# Designing a minibinder for pseudouridine synthase

The target is pseudouridine synthase from the Terrabacteria group.

Target sequence: MRLQKYMAQCGVASRRKSEEMIAAGRVCVNGEAVLTPGLQVDPEADTVTVDGKTIAEDKKIYVLLNKPKGVVSTSADRHADQTVMDLLPIKERLFTVGRLDKDTEGLLILTNDGDLTFRLTHPSHEFNKIYEGLVKGIPSAGELRLFAEGVQIEDDDHTLHTTAPASVQVLKTYRSTALLEMTIHEGRKRQIRKMCAAIGHPVIHLKRTAIGSITLKGLKAGEWRYLTEEEIRYLRGEKDD

Starting binder sequence: MTPWQEVHAMTRAEAERRLRELLALPDPTEREVKVASLIVVKLLLDGEPSAEDEALISAGLDYIEEWERRERRRRGGR

Computed backbone of the complex, before any changes:
């Protein structure tokens, strides 16, 4: 890898500015000053310093967390409450791909890959989101059809919106509650909760169990793992890069 | 220790035992009901519940609903 490209990947400066820094004698490779841009470096074998400070490439990190209830999902939230970052042993700053409400449990992706985050928050790249929800009362067949065909919900700005087609099925019933499995491809704020309330069956507990083909298989609440390369490619919509 | 931290630390067997103890309380505190609610969710969503767990979950949901009904009556008397 060329030295100025490596410096840019480490977040030191643009390639052009990195070339200026090299020419100015500010860059050392393995303790020796380098004045020639374009020197090949091996990031795993060579030590590069800029103004005496060792530089390293920011590694891209992709985490799947089973977020427990009561943990705030965004790093920008400065409450006294525990955040999702507090559950991870990772030093690098991560940000969430989408959000889960403080009172919602389940699958949350965290990364420092800004391109992935931008792509996944764009409406044209919506994945199916699968939830398990415990609701008050037992929905009738008509109410389940209303959920699936579309219900009117109100956004925070009081704009009414009819939800896109969705799926719902009853997994279990109890005397005065039901466990539902629900699949939506939209991601409006508190959408599942608003949809359930609109059919007369408010959510008691909500857990996101999947985003597309990515599932929590084996993860308990509060546990985490890295995404696989296949899962990362899946989220990017890529097959052969 | 928060109710979530308490329940998270429990094994499944501990959660089952604790929920039975909580359901036996005639006049639980709000905290005790919160712990019961979190255990019900743990048993329901963390793994496949056994037949005994299903009965316990059902009893727990009824217990929580009755407590909520009592709380509404107390507030509605204001």
């Amino acid at each position: 890898m060329r030295l100025q490209k490596y410096m840019a990947q480490c977040g030191v400066a643009s390639r052009r500015k990195s070339e200026e820094m090299i020419a100015a004698g500010r860059v050392c490779v393995n303790g020796e000053a380098v004045l020639t841009p374009g020197l090949q470096v091996d990031p795993e074998a060579d030590t590069v310093t800029v103004d005496g400070k060792t530089i390293a490439e920011d590694k891209k990190i992709y985490v799947l967390l089973n977020k427990p209830k009561g943990v705030v999902s965004t790093s920008a939230d400065r409450h006294a409450d525990q955040t999702v970052m507090d559950l991870l042993p990772i030093k690098e700053r991560l940000f969430t791909v989408g959000r889960l409400d403080k009172d919602t449990e389940g699958l949350l992706i965290l990364t420092n890959d800004g391109d992935l985050t931008f792509r996944l928050t764009h409406p044209s790249h919506e994945f199916n989101k699968i939830y398990e929800g415990l609701v008050k009362g037992i929905p009738s067949a008509g109410e389940l059809r209303l959920f699936a065909e579309g219900v009117q919900i109100e956004d925070d700005d009081h704009t009414l919106h009819t939800t896109a087609p969705a799926s719902v099925q009853v997994l279990k019933t109890y005397r005065s509650t039901a466990l539902l499995e629900m699949t939506i491809h939209e991601g409006r704020k508190r959408q599942i909760r608003k949809m359930c309330a609109a059919i007369g069956h408010p959510v008691i507990h909500l857990k996101r169990t999947a985003i597309g083909s990515i599932t929590l298989k084996g993860l308990k609440a509060g546990e985490w793992r890295y995404l696989t390369e296949e899962e990362i490619r899946y989220l990017r919509g890529e097959k052969d890069d | 220790m928060t109710p979530w931290q308490e329940v998270h630390a429990m094994t499944r067997a501990e959660a089952e035992r604790r929920l039975r103890e909580l359901l036996a309380l005639p006049d639980p505190t709000e905290r005790e009901v919160k712990v019961a609610s979190l255990i019900v969710v743990k048993l329901l969503l963390d793994g496949e519940p056994s037949a005994e767990d299903e009965a316990l979950i059902s009893a727990g949901l009824d217990y929580i609903e009755e407590w909520e009904r009592r709380e509404r009556r107390r507030r509605g008397g204001r």

Every structure here, and every gain, loss or lack of change in binding, is computed rather than measured.

## 1. L44→P

Q: The starting binder, the first parent sequence, has no reliable placement on the target, so its contacts are unknown. What does the replacement L44→P in its helix 3 do?

A: The candidate scores below the parent sequence and also lacks a reliable placement. Proline probably disrupts the helix.

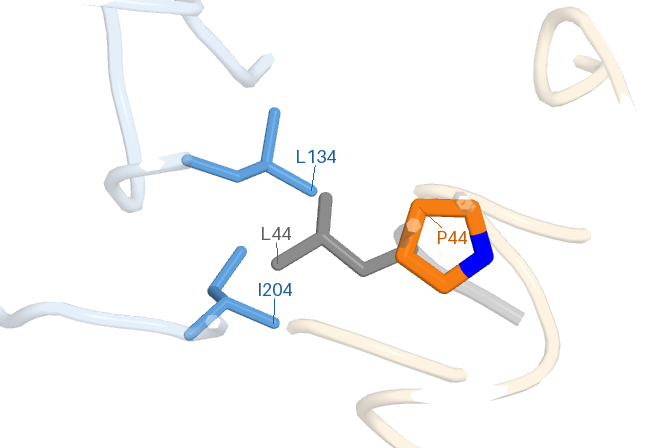
L44→P near target L134 and I204, with the old binder overlaid on the new pose, the old side chain gray, the new one orange and target residues blue. These views use one predicted model apiece and draw its polar contacts as dashes; the discussion ignores those that don't recur across predictions.

## 2. L61→S

Q: Binder L61, in helix 4, likewise has no assignable contacts. How does L61→S fare?

A: It comes out behind in the prediction. Placement stays uncertain, though small, polar serine may remove useful hydrophobic surface.

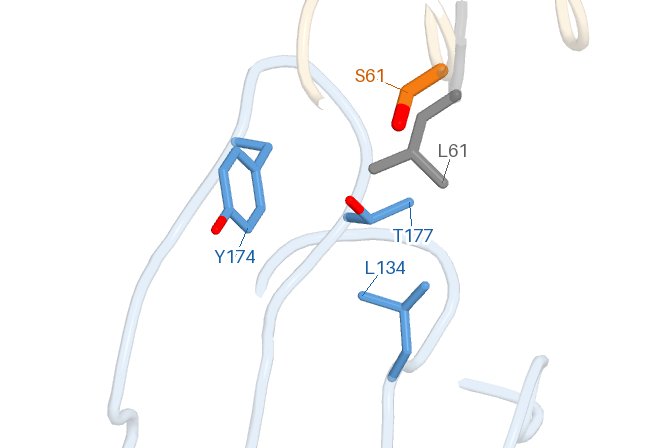
L61→S with target L134, Y174 and T177.

## 3. W4→E

Q: What happens when W4→E replaces a helix 1 tryptophan whose partners are unknown?

A: It is predicted to boost binding greatly, and this candidate becomes the parent sequence. The binder now adopts a defined pose, with E4 grazing target K69 and G70. An acid plausibly suits this lysine-bearing loop better than a bulky ring.

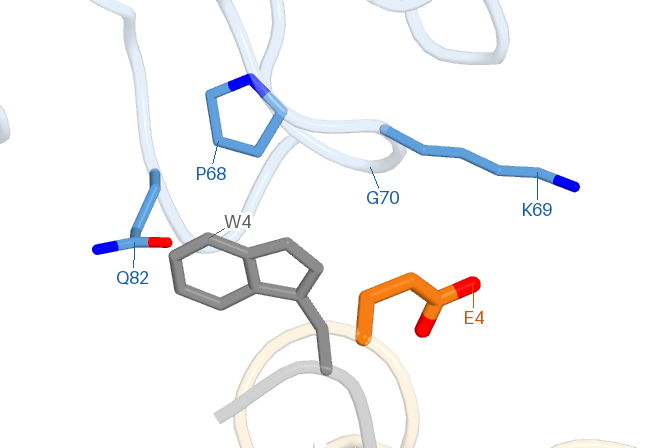
W4→E with target P68, K69, G70 and Q82.

## 4. L45→I

Q: Binder L45, in helix 3, rests against target L179, H205 and K207, with a backbone hydrogen bond to K207. What does L45→I do?

A: The candidate is a far poorer predicted binder. I45 retains packing with H205 and K207 but loses L179 and the hydrogen bond, while binder L61 gains target T177. Branching near the backbone may fit these strands badly.

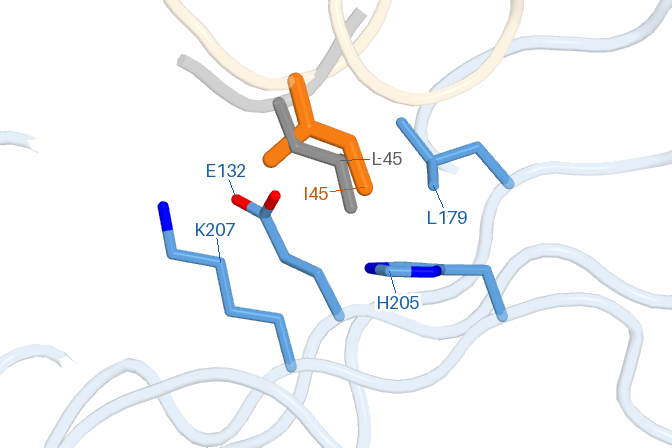
L45→I with target E132, L179, H205 and K207.

## 5. I57→E

Q: Binder I57, in helix 4, lies against target Y174. How does I57→E compare?

A: It scores far below the parent sequence. The pose becomes uncertain, suggesting that the tyrosine ring needs a nonpolar partner here.

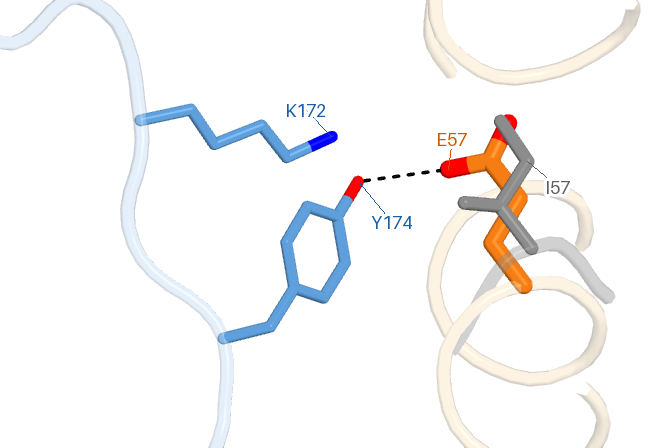
I57→E with target K172 and Y174.

## 6. L38→Q

Q: Binder L38, in helix 3, only brushes target K69. What follows from L38→Q?

A: The replacement is predicted to be very harmful. Q38 brushes K69 too, so contacts do not explain this. Leucine may support the binder's own fold.

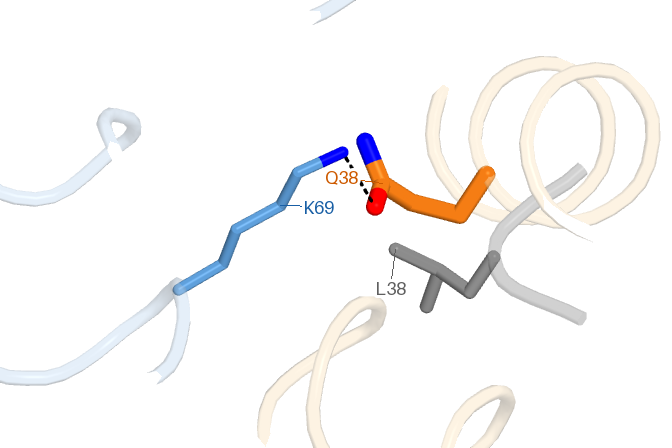
L38→Q with target K69.

## 7. I64→Y

Q: Binder I64, in helix 4, has no consistent target partner. What is the effect of I64→Y?

A: It is predicted to diminish binding sharply. Tyrosine finds no partner either, and its larger ring might crowd the binder's helices.

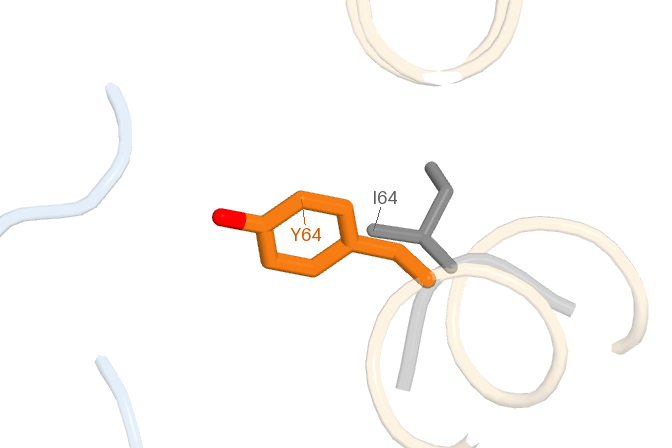
I64→Y, with no target residue close enough to draw.

## 8. L38→I

Q: How does L38→I fare at the helix 3 position that skims target K69?

A: This candidate comes out behind in the prediction. I38 loses that light contact, although binder E65 gains a salt bridge to target R175. Taken with glutamine's larger drop, this suggests that both leucine's hydrophobicity and its shape matter.

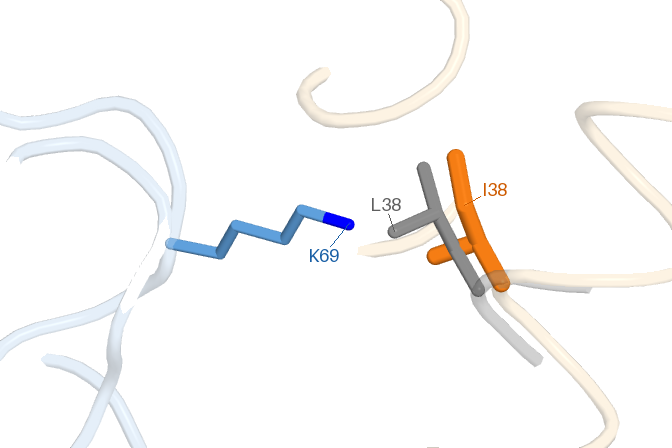
L38→I with target K69.

## 9. E4→D

Q: Binder E4 lightly touches target K69 and G70. What if E4→D shortens it?

A: The result is a poorer predicted binder. The same light contacts remain, but glutamate's extra reach may position the charge better near K69.

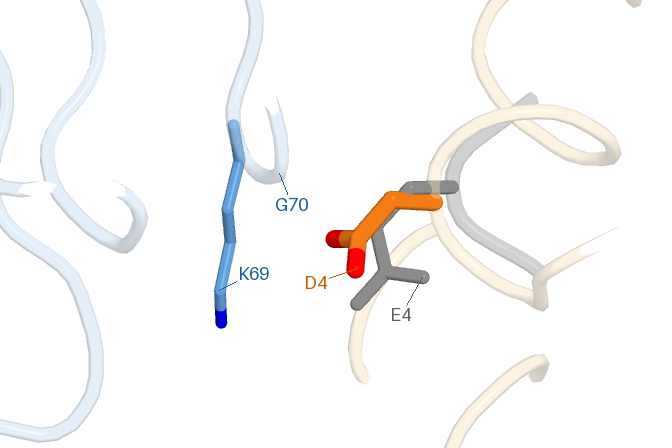
E4→D with target K69 and G70.

## 10. E16→R

Q: Binder E16, in helix 2, makes no lasting target contact. What does reversing its charge with E16→R do?

A: The candidate scores above the parent sequence and takes its place. R16 also stays off the interface, while binder E65 gains a salt bridge to target R175. The benefit is probably indirect, perhaps through overall charge or helix positioning.

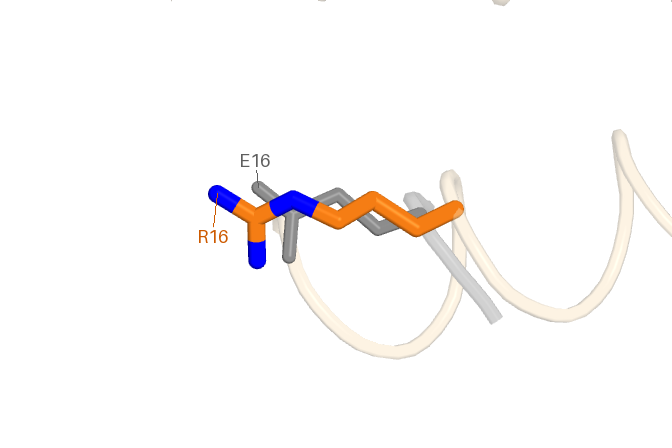
E16→R, with no target residue near enough to show.

## 11. L44→V

Q: Binder L44, in helix 3, now nestles against target L134 and L179. How does L44→V fare?

A: It falls far behind in the prediction. V44 keeps only L179, binder L45 loses its hydrogen bond to target K207, and binder S58 leaves target Y174. Valine seems too short to span this hydrophobic patch.

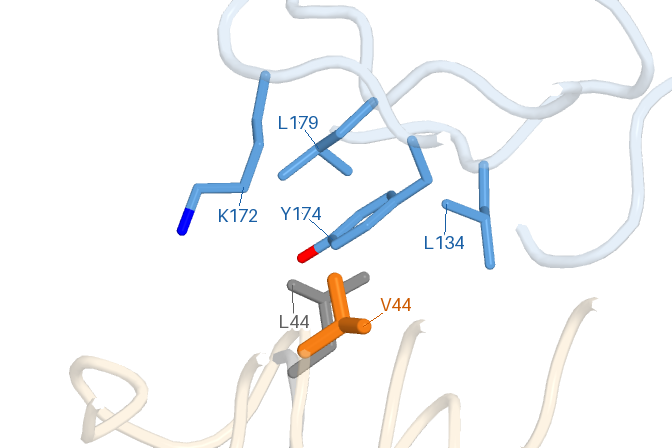
L44→V with target L134, K172, Y174 and L179.

## 12. E4→Y

Q: In the current parent sequence, E4 rests on target K69. What does E4→Y bring?

A: It is predicted to diminish binding greatly. Y4 meets target K69 and G70, and target Y174 gains binder L44 but loses binder S58. As with tryptophan, aromatic bulk appears a poor substitute for negative charge.

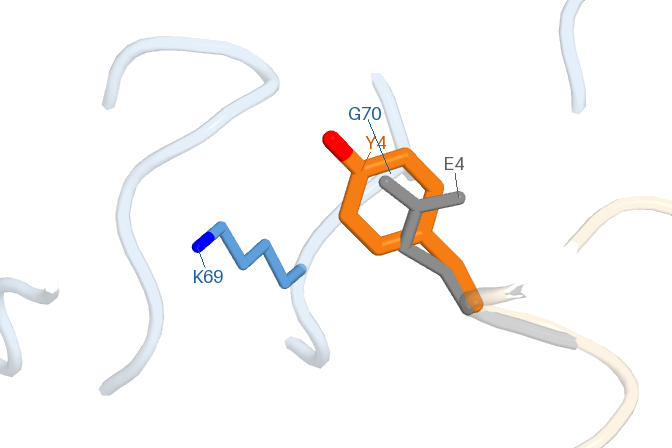
E4→Y with target K69 and G70.

## 13. E68→W

Q: Binder E68, in helix 4, forms a salt bridge with target K136. What happens with E68→W?

A: The candidate is a much poorer predicted binder. No dependable pose remains, probably because a large neutral ring cannot replace the charge pairing.

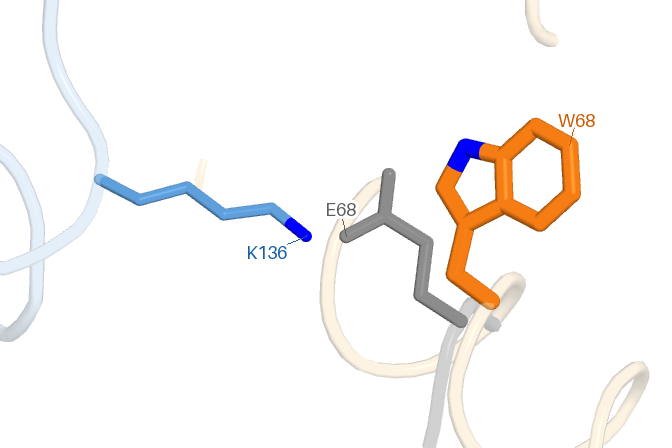
E68→W with target K136.

## 14. S58→E

Q: Binder S58, in helix 4, sits against target Y174. How does S58→E compare?

A: It scores below the parent sequence. E58 still meets Y174, but binder E65 loses its salt bridge to target R175. A small, neutral side chain may fit more easily beside the ring.

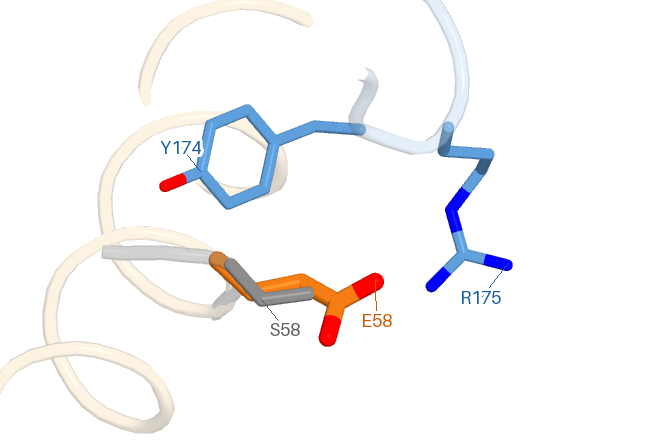
S58→E with target Y174 and R175.

## 15. D46→Y

Q: Binder loop residue D46 touches target K220, hydrogen-bonds to the backbone of A221 and lies near the like-charged E105. What does D46→Y do?

A: It is predicted to be very harmful. Y46 contacts target A221 and E105, hydrogen-bonding to the latter, and binder L44 gains target Y174. However, the A221 hydrogen bond disappears, as does the one from binder L45 to target K207. These losses likely outweigh any relief of charge repulsion.

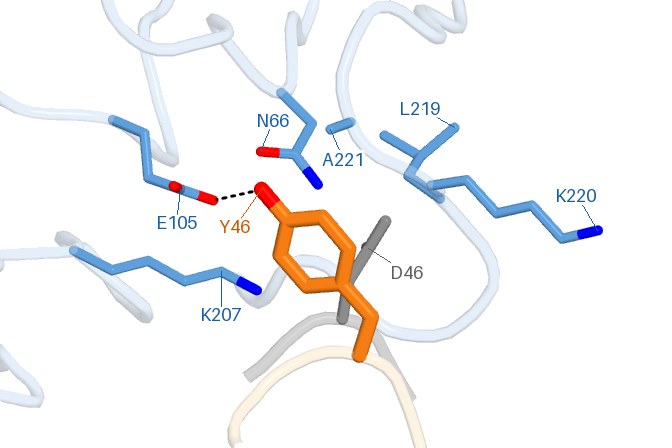
D46→Y with target N66, E105, K207, L219, K220 and A221.

## 16. D62→E

Q: Binder D62, in helix 4, makes a salt bridge with target R175. What if D62→E lengthens it?

A: The replacement is predicted to be harmless, scoring about level with the parent sequence, and is not carried forward. E62 keeps the bridge and adds packing against R175, while binder E65 loses its own bridge there. These changes may cancel out.

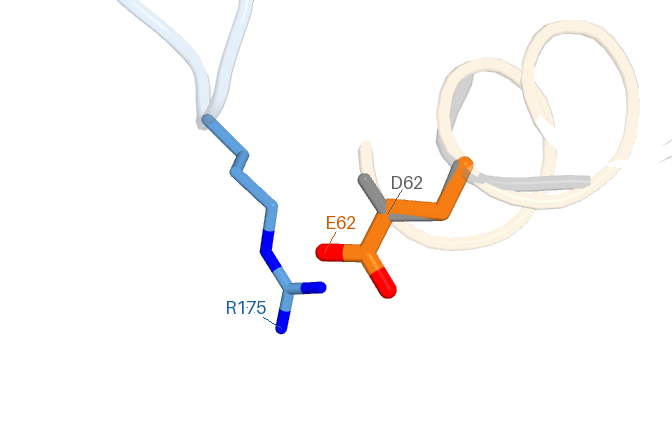
D62→E with target R175.

## 17. L45→R

Q: Binder L45 now contacts target E132, L179 and K207, with its backbone hydrogen bond to K207. How does L45→R fare?

A: It comes out far behind in the prediction. The binder no longer has a clear placement. Like isoleucine, arginine may be the wrong shape, and K207 may also repel its charge.

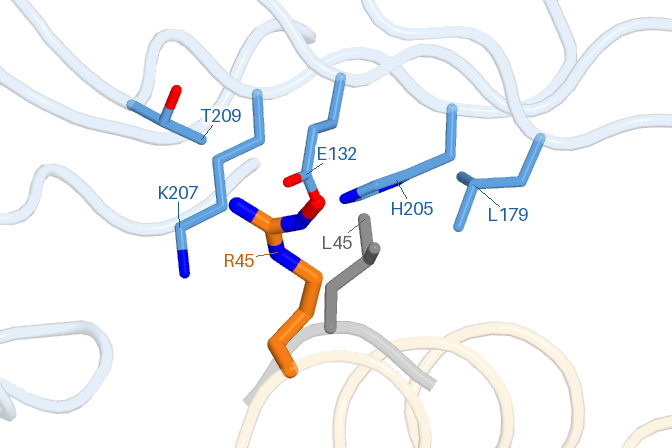
L45→R with target E132, L179, H205, K207 and T209.

## 18. V41→G

Q: Binder V41, in helix 3, leans on target H205. What does removing its side chain with V41→G do?

A: The candidate scores far above the parent sequence and is kept. G41 only grazes H205, but binder S37 gains hydrogen bonds to that histidine, including a backbone bond. Binder E4 adds target G70, while binder L45 loses target L179. Removing bulk probably lets the helix settle closer to H205.

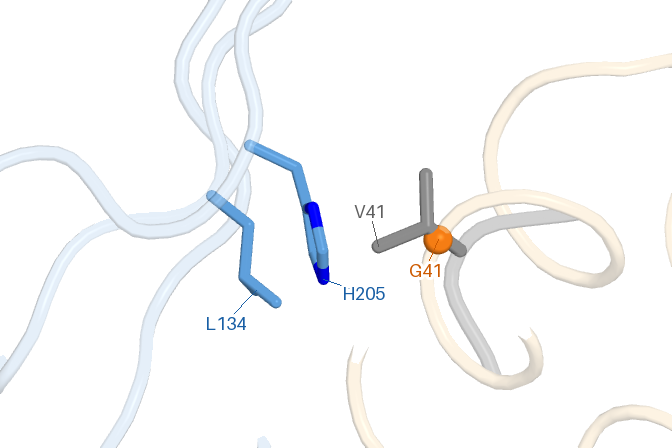
V41→G with target L134 and H205.

## What this target wants from a binder

The best design overall combines W4→E, E16→R and V41→G. It is a far better predicted binder than the start, with a confidently modelled interface.

Final binder sequence: MTPEQEVHAMTRAEARRRLRELLALPDPTEREVKVASLIVGKLLLDGEPSAEDEALISAGLDYIEEWERRERRRRGGR

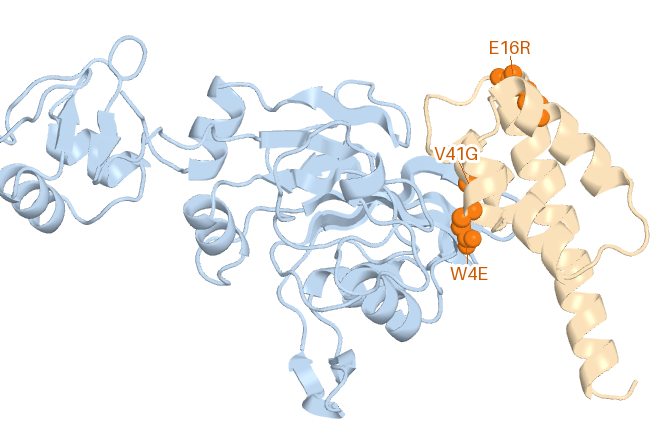
The whole final complex, with the target pale blue, the binder pale orange and the side chains that differ from the start as orange spheres.

The predictions favor hydrophobic side chains against the target's strands and nearby Y174. Binder L44 covers target L134, K172 and L179, and binder L45 meets target H205 and K207. Binder I57 and L61, together with the small S58, lie against the target's Y174 ring. Glycine is favored at binder position 41, apparently making room for S37 to bond with target H205.

Around this center, the predictions favor acids facing the target's basic residues: binder E4 by target K69, binder E68 with target K136, and either acid at binder position 62 with target R175. Binder D46 holds the target's K220–A221 loop. Binder E54 pairs with target K172, binder H8 touches target P68 and A221, and binder E65 bonds to target S176, although no replacement tests those positions.

Binder positions with little or no target contact matter too, with L38, I64 and R16 preferred. The predictions argue against aromatic rings at binder positions 4, 46, 64 and 68, against charge at 45, 57 and 58, and against shortening or reshaping the leucines at 44 and 45.